Residue replacements in a minibinder against a DUF1488 domain-containing protein

The surface covered by the binder lay across several strands and an adjoining loop of a DUF1488 domain-containing protein from Burkholderiaceae, where aromatic and aliphatic side chains mingled with charged ones. Nothing was measured: all structures and effects on binding were computed predictions.

Target sequence: MADTIEGIWVVHLDGHEAVKFGIKVDSVHHFCVVSKKVLHELSPSGGHKSDLVQEFEQHRELIYEKAAAAIRGGLRGEPLQLNAEVFAS

Starting 89-residue minibinder: HPSSRRRIIITITPRRLGGGGDDEDEVADARARIIVRDADGNVRSVTRRMRASRRRIDRAIDAVMRRFLDEDNPSPDDIAEFLIREASQ

This is the structural model for those sequences.
């Protein structure tokens, strides 16, 4: 598969917690970011999440699919913001 | 090549907690912890202190991602040195 997630980076900056990652779509590298807020919205309710890496990995296939689809659909940004609207379907 | 699952975790803990000052340009003391888990499961880490604004730290993290994107086993010391240097400009 030509599309893959490379270089997962977890950033914990006060008030700006996010997972940043590289993704290769159609042989082009893109830098993407998904916020803690968006990750929490993807998770089933009930508990708090203390490990953004785990939360990202639990939804990795969905994040990958939506990011690639958005990029192929023309969404651009540096970094590419994967906000809640990208996942609304 | 088999997929590599290296992960880099960067945690920045500013000494000033909360939103007492919301100025992203305000320089403050912060602690940066860099953790690198390579594809073989080896974990290395380093903690460094720095003085920078949130805006400069955000920019420096993006630069770190670009600089070390293709590195299979980056040294956490090299990452931290680069991060601090970028954030100080």
């Amino acid at each position: 598969m030509a599309d893959t997630i490379e270089g997962i980076w977890v950033v914990h900056l006060d008030g700006h917690e996010a997972v940043k990652f590289g993704i290769k779509v159609d042989s082009v590298h893109h830098f993407c970011v998904v916020s803690k807020k968006v990750l929490h919205e993807l998770s089933p309710s009930g508990g708090h999440k203390s490990d953004l890496v785990q939360e990202f990995e639990q939804h990795r296939e969905l994040i990958y699919e939506k990011a690639a689809a958005a990029i192929r659909g023309g969404l651009r940004g540096e970094p590419l913001q994967l906000n809640a609207e990208v996942f609304a379907s | 090549h088999p997929s590599s699952r290296r992960r880099i975790i960067i945690t920045i803990t500013p000494r000033r907690l909360g939103g007492g000052g919301d100025d992203e340009d305000e320089v403050a003391d912060a602690r940066a912890r860099i953790i690198v888990r390579d594809a073989d499961g080896n974990v290395r880490s380093v903690t460094r202190r720095m003085r920078a604004s949130r805006r400069r730290i955000d920019r420096a993290i993006d630069a770190v991602m670009r600089r070390f994107l293709d590195e299979d086993n980056p040294s956490p010391d090299d990452i931290a040195e680069f991060l601090i240097r970028e954030a100080s400009q």

Initially, I12 and P14 in the binder's first strand rested against target L13, with P14 also reaching D14. From its first helix, D62 formed a salt bridge with target K20, while M65, R66 and L69 together covered target K20, F21, H29 and F31. Binder R5 lay near the like-charged target R60. A script chose the replacements, all in the binder, and each mutant was built from the best design so far and compared with it. Replacements were carried forward only where stated.

1. The first mutant combined I8→Y and I12→V in the first strand, where binder I8 grazed target I8 and W9, and I12 rested on target L13. The pair was predicted to be harmless but brought no gain. Y8 lay against target W9, while V12 kept the L13 contact and made a backbone hydrogen bond to target H12, additions that apparently counted for little here.

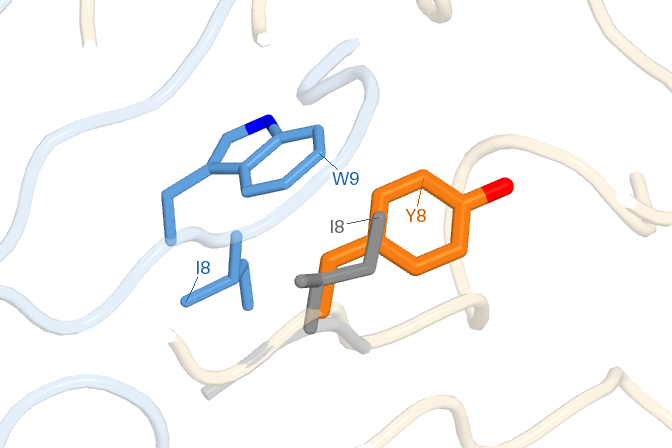
Binder I8→Y beside target I8 and W9, with the old side chain in gray, the new one in orange and target residues in blue. These views use one predicted model apiece and draw its polar contacts as dashes; the text counts only contacts that most of the models share.

2. I12→W was joined by I57→M and M65→E in the first helix. I12 and, marginally, I57 had touched target L13, while M65 had covered target K20, F21 and F31. This mutant scored below the starting design and could not be placed reliably on the target. A carboxylate beside aromatic rings, or excess bulk at position 12, may have been responsible.

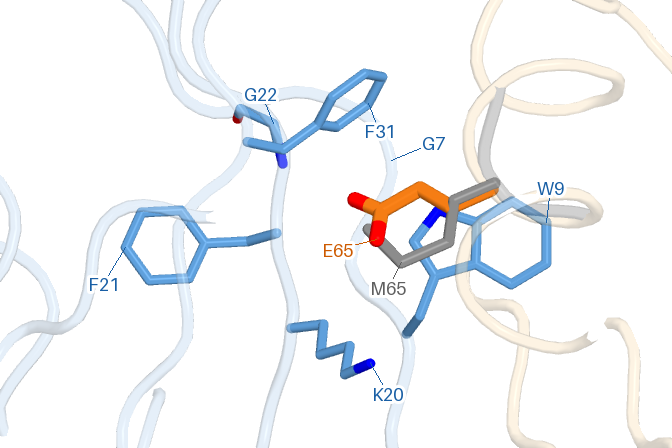
Binder M65→E, superimposed on the earlier pose, near target K20, F21 and F31.

3. R54→E, D58→T, M65→R and R66→K all fell in the first helix. R54 and D58 had skimmed the target around L13, and M65 and R66 shared target F31. The mutant scored about level with the starting design. It adopted a different pose, with E54 on target V11, T58 on target W9 and F31, and R65 hydrogen-bonded to the backbone of target I5. These contacts may have offset those lost.

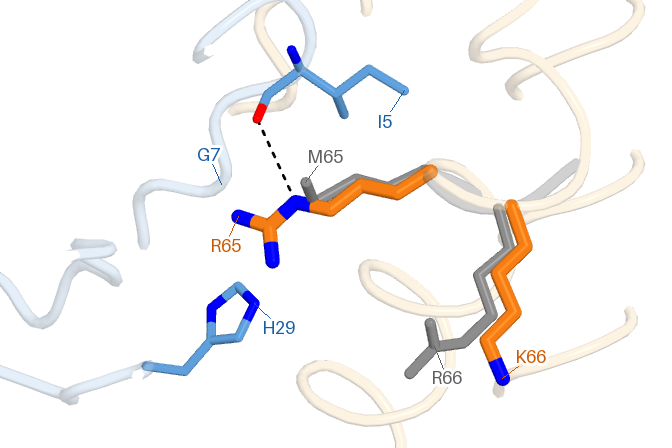
Binder M65→R and R66→K near target I5, G7 and H29, with the old binder superimposed on the new pose.

4. I8→V, L17→I, R54→M and D58→E altered three residues that touched the target only lightly and one, loop residue L17, with no lasting contact. Together they were predicted to be harmless, without benefit. The pose shifted and binder P14 left target D14. Of the new residues only E58 brushed the target, at K20, suggesting that little had been gained or given up.

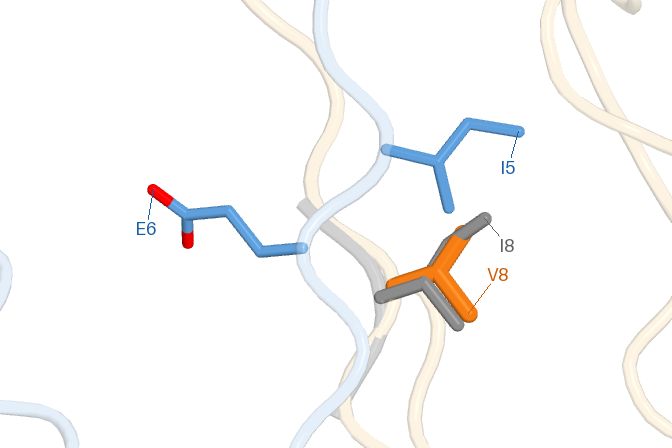
Binder I8→V near target I5 and E6, with the old binder superimposed on the new pose.

5. R16→E and R54→W removed two arginines, one in a loop grazing target D14 and one in the helix grazing target L13, D14 and H16. The mutant scored above the starting design, and both replacements were kept. W54 packed against target H12 and H16 and hydrogen-bonded to H16, whereas E16 found no stable partner. The indole, a broad ring with a hydrogen-bond donor, was the likelier contributor, although it was not tested alone.

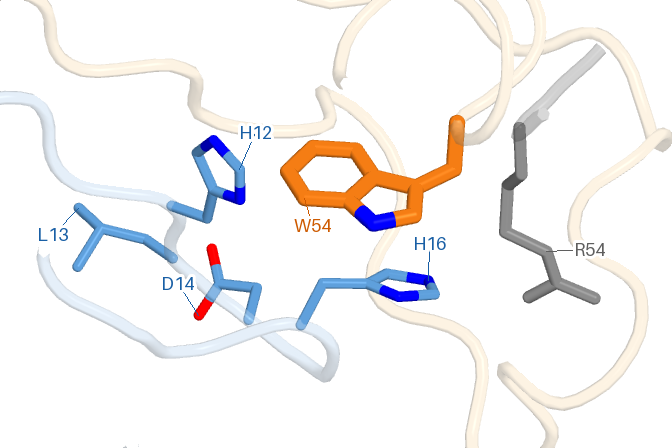
Binder R54→W beside target H12, L13, D14 and H16.

6. The first strand received I8→Y, T11→N and P14→Y. Binder I8 had rested on target I8, while T11 skimmed target V11 and P14 skimmed target L13 and D14. The result scored on a par with the best design so far. In a shifted pose, Y8 and Y14 made backbone hydrogen bonds to target I8 and H12, respectively, and N11 also bonded to H12. Why these contacts brought no advantage was unclear.

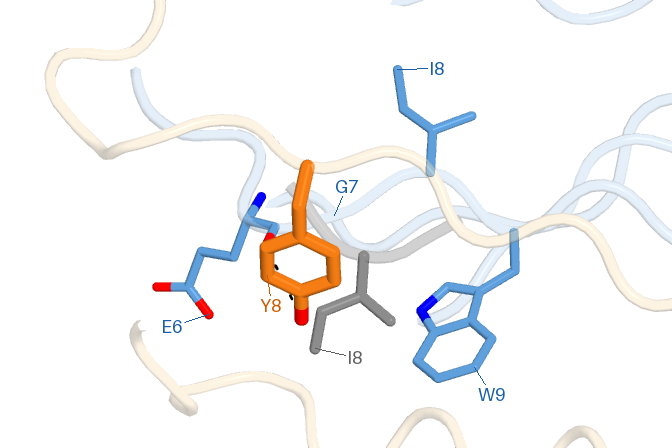
Binder I8→Y beside target E6, G7, I8 and W9.

7. R5→W, R7→F, I9→L and M65→T were made together. Both arginines had lain near target R60, R7 and I9 had touched target W9, and M65 had covered target K20, F21 and F31. The set was predicted to be severely harmful, and no reliable pose emerged. Any relief of charge repulsion was presumably outweighed, perhaps because short, branched threonine could not match the reach of methionine.

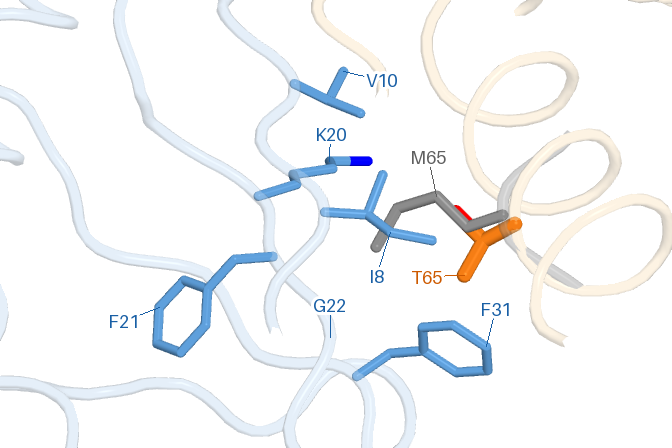
Binder M65→T, superimposed on the earlier pose, near target K20, F21 and F31.

8. The next mutant carried I10→A, L17→S and L69→Y. I10 had shared a backbone hydrogen bond with target W9, L17 had no regular partner, and L69 lay on target H29 and F31. The combination was predicted to be helpful and was carried forward. A10 bonded to the backbone of target I8 and V10 and packed against W9, S17 brushed target D14, and Y69 retained the leucine's partners. Better strand pairing or aromatic packing could have accounted for the gain.

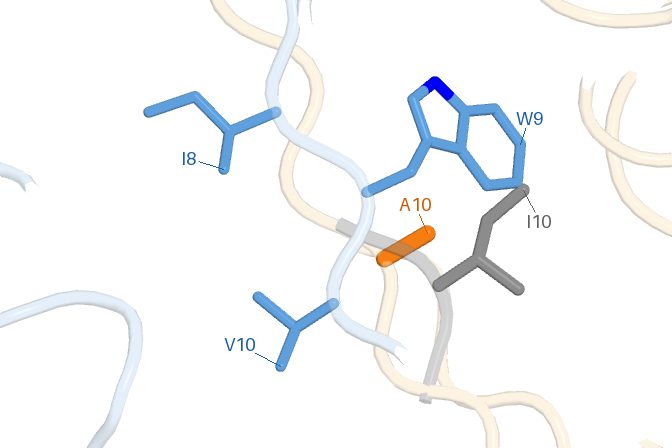
Binder I10→A beside target I8, W9 and V10.

9. S17→R and W54→E replaced a serine grazing target D14 and a tryptophan that covered target V11, L13 and H16. This mutant scored far below the best design so far. R17 settled against target D14, but E54 only skimmed target L13 and D14. Loss of the ring's packing and its hydrogen bond to H16 seemed the likeliest cause.

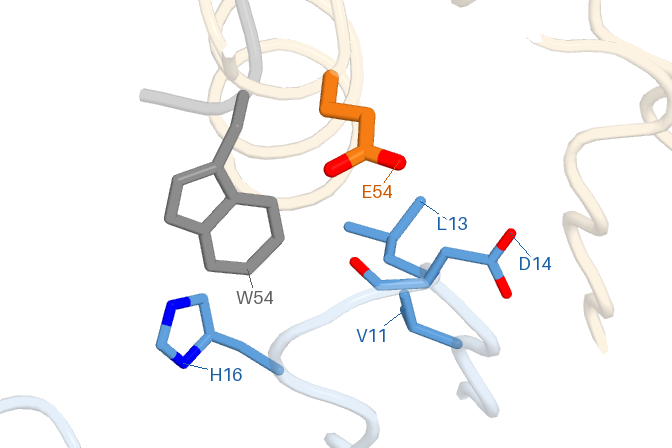
Binder W54→E beside target V11, L13, D14 and H16.

10. S17→A was paired with D58→P. S17 had lightly touched target D14, and D58 had formed a salt bridge and a hydrogen bond with target K20. The pair was predicted to be very harmful. A17 made no lasting contact, P58 lay on target L13 instead of K20, and binder W54 no longer packed against target H16. Proline, which lacks a backbone amide hydrogen, may also have distorted the helix.

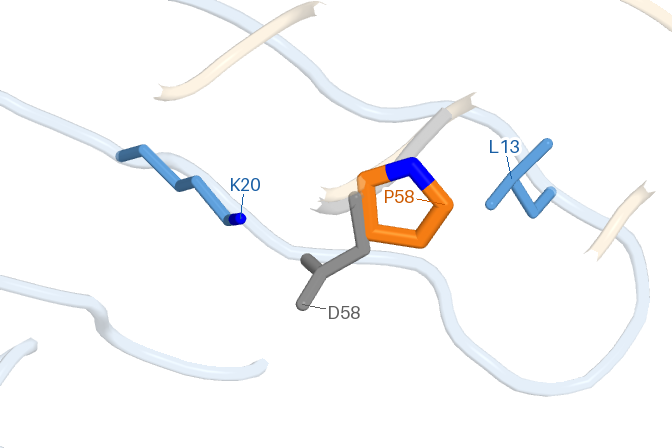
Binder D58→P beside target L13 and K20.

11. I12→V and D62→A altered a strand residue bonded to the backbone of target V10 and H12 and a helix residue salt-bridged to target K20. The mutant scored below the best design so far. V12 merely brushed target V11, and A62 had no stable partner. Valine had been tolerated in the first mutant, which pointed toward the missing salt bridge, although strand pairing also suffered here.

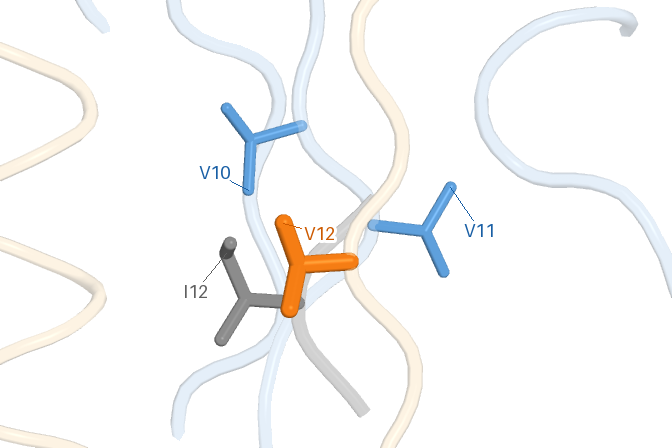
Binder I12→V beside target V10 and V11.

12. R5→H, I57→M and I61→F changed residues that had, respectively, formed a salt bridge with target E6, grazed target L13 and rested on target W9. They were predicted to be strongly harmful. F61 stayed on W9, but H5 and M57 lacked partners, and binder P14, W54 and M65 each lost a contact as the pose shifted. The larger ring may have displaced the helix, compounding the loss of the charge pair.

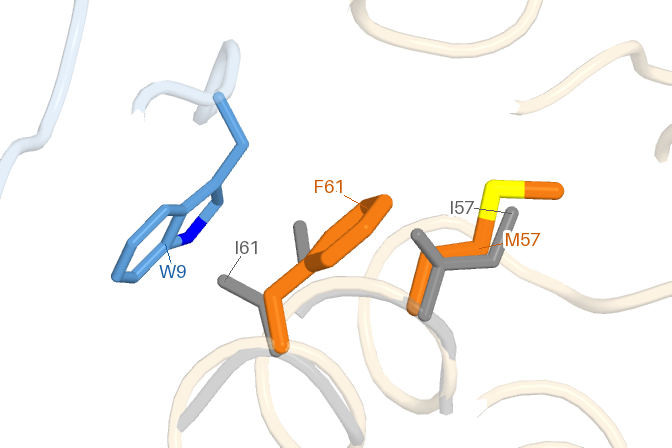
Binder I61→F and I57→M with target W9, the old binder superimposed on the new pose.

13. Another mutant combined R7→K, I8→F, E24→L and D62→M. R7 and D62 had formed salt bridges with target E57 and K20, binder I8 had engaged target I8 and W9, and loop residue E24 had skimmed target H16. It scored below the best design so far. F8 preserved the isoleucine's contacts, L24 packed against target H16, and M62 reached target F31 and P79. This nonpolar packing apparently failed to compensate for the lost salt bridges.

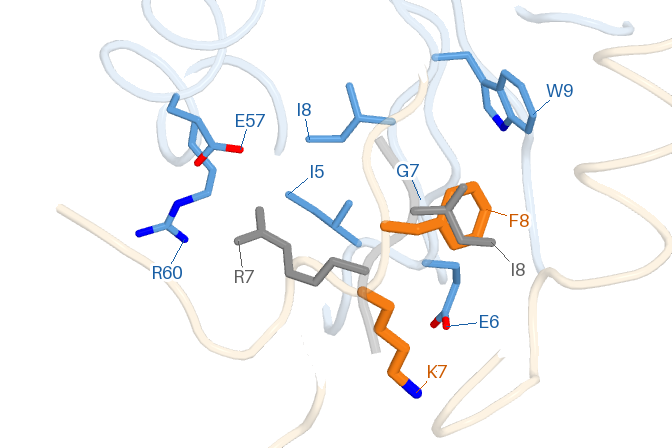
Binder I8→F and R7→K near target E6, I8, W9, E57 and R60.

14. R7→T removed the arginine that paired with target E57 near R60, and L83→E changed a second-helix residue with no regular target contact. The predicted effect was highly harmful. T7 only grazed target I8, and in the shifted pose binder M65 left target K20, F21 and F31. The lost salt bridge offered one explanation, though glutamate at position 83 might also have disturbed the binder's own fold.

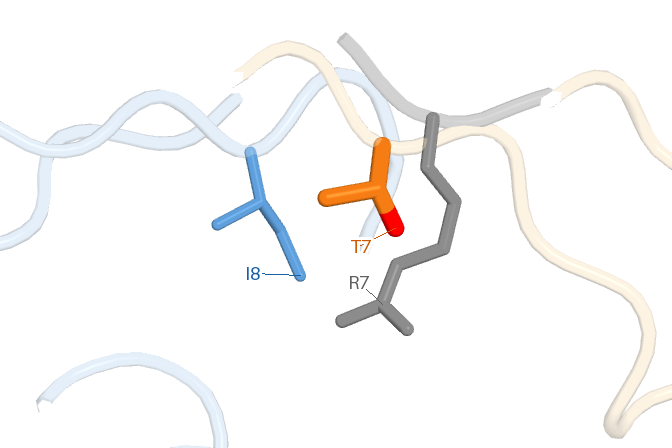
Binder R7→T near target I8, with the old binder superimposed on the new pose.

15. I61→S, M65→I and I79→V altered three helical residues that all touched target W9, with M65 also covering K20, F21 and F31. The mutant scored far below the best design so far. S61 exchanged W9 for a hydrogen bond to target K20, I65 lost target F21, and V79 remained on W9. Thinner hydrophobic coverage of this patch was a plausible cause.

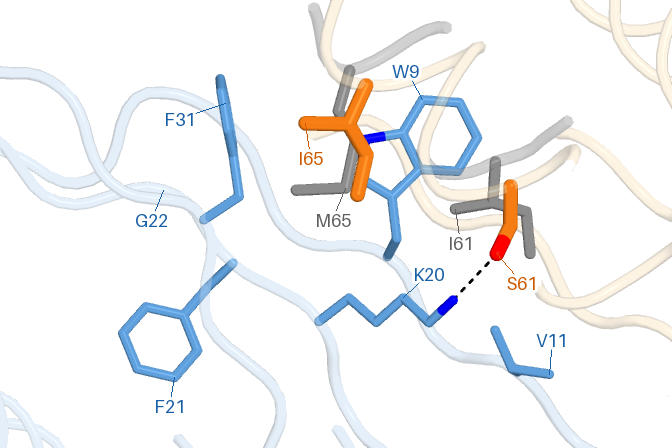
Binder M65→I and I61→S near target W9, V11, K20, F21 and F31.

16. A10→I and W54→R restored two starting residues and were accompanied by V64→Y. A10 had paired with target I8 and V10, W54 had covered target V11, L13 and H16, and V64 had rested on target W9. The set was predicted to be harmful. I10 kept only the V10 pairing, R54 touched target H16 and bonded to the backbone of D14, and Y64 scarcely met W9. Poorer packing on target L13 and W9 probably contributed.

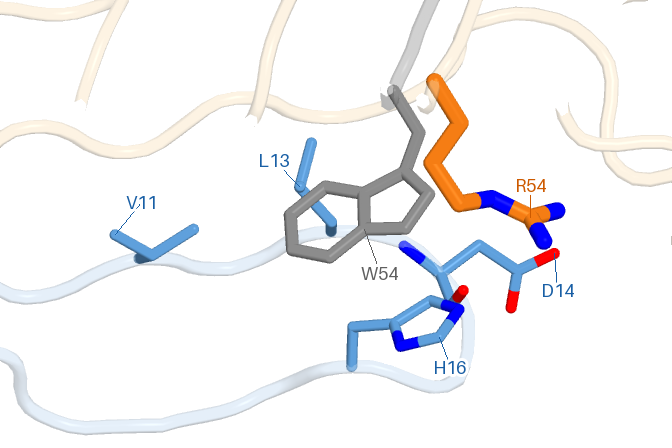
Binder W54→R beside target V11, L13, D14 and H16.

17. I8→W, T11→F and I12→Y placed aromatic residues along the first strand. Binder I8 and I12 had paired with the target backbone at I8, V10 and H12, and T11 had leaned on H12. The result scored below the best design so far. W8 and Y12 touched the target without those backbone bonds, F11 paired with target V10, and binder R6 took over target E57 from R7. The rings may have pushed the strand into a less favorable register.

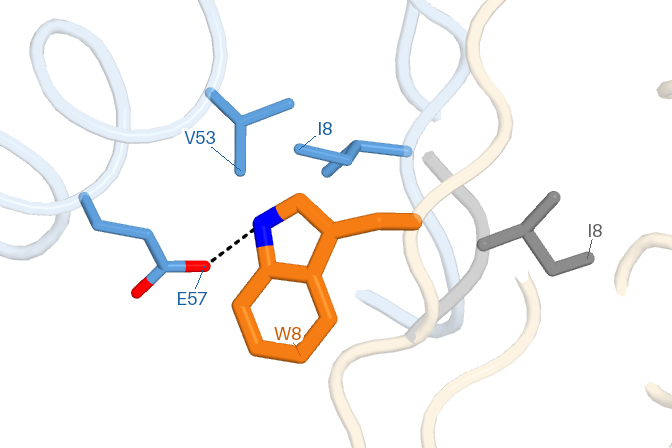
Binder I8→W near target I8, V53 and E57, with the old binder superimposed on the new pose.

18. I8→L, M65→W and Y69→S were introduced together. Binder I8 had engaged target I8 and W9, M65 had covered target W9, K20, F21 and F31, and Y69 had lain on target H29 and F31. These replacements were predicted to be very harmful. L8 kept the isoleucine's contacts, but the pose shifted, W65 lay on target G22, H29 and F31, and S69 lost touch. The two helix replacements therefore seemed the likelier cause.

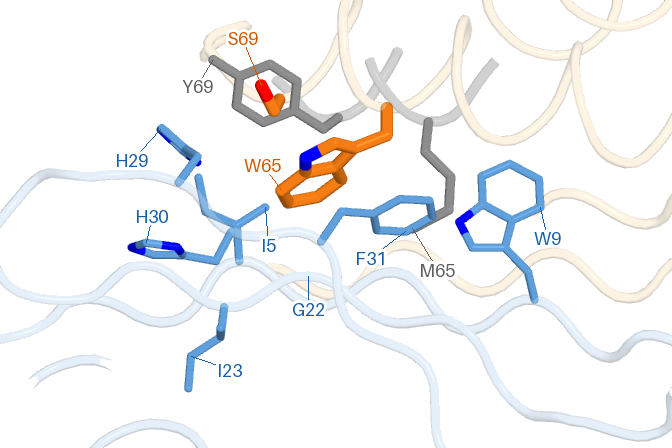
Binder M65→W and Y69→S near target W9, G22, H29 and F31.

19. I8→Y, A10→I and T11→N in the strand were combined with R66→Y in the helix. Binder I8 and A10 had paired with the target strand beside W9, T11 had touched target H12, and R66 had rested on target F31. The mutant scored above the best design so far, and all four replacements were kept. In a shifted pose, backbone bonds joined binder R6 to target I8, Y8 to target I8 and V10, and I10 to target V10 and H12. N11 and Y66 retained their predecessors' partners. Extended pairing and aromatic packing on F31 may have acted together, since each strand replacement had appeared earlier in a mutant that brought no gain.

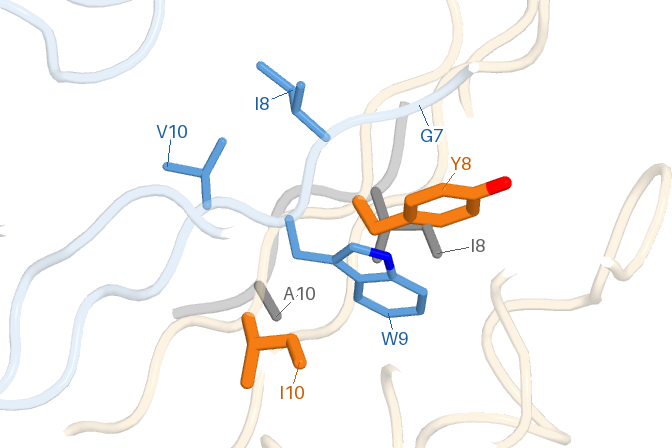
Binder A10→I and I8→Y near target G7, I8, W9 and V10, with the old binder superimposed on the new pose.

This last mutant was the best overall, scoring far above the starting design with a confidently predicted interface. It differed from the start by I8→Y, T11→N, R16→E, L17→S, R54→W, R66→Y and L69→Y, position 10 having returned to isoleucine.

Final sequence: HPSSRRRYIINITPRESGGGGDDEDEVADARARIIVRDADGNVRSVTRRMRASWRRIDRAIDAVMYRFYDEDNPSPDDIAEFLIREASQ

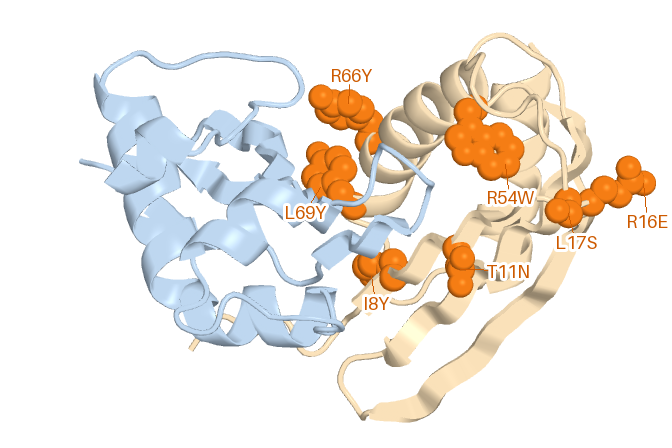
The whole final complex, with the target in pale blue, the binder in pale orange and side chains that differ from the start as orange spheres.

Because replacements always came in groups, preferences at single positions remained inferences. The predictions favored a binder whose residues 6 to 12 paired, backbone to backbone, with target I8, V10 and H12, carrying tyrosine at position 8 and isoleucine at 10 and 12. They also favored a hydrophobic enclosure for target W9, supplied in the final design by binder Y8, I10, V64, M65, F68 and I79. Flexible methionine suited position 65, where no mutant with another residue improved the design. Aromatic side chains were favored further along the helix in both directions: tryptophan at 54 beside target L13, and tyrosines at 66 and 69 over the patch formed by target H29 and F31.

Around this core, the predictions favored complementary charges, with binder R7 facing target E57 and binder D62 facing target K20. They disfavored mutants that removed either salt bridge, put proline at helix position 58, exchanged I61 for serine or phenylalanine, gave up the rings at 54 or 69, or crowded positions 8, 11 and 12 with large aromatic side chains all at once.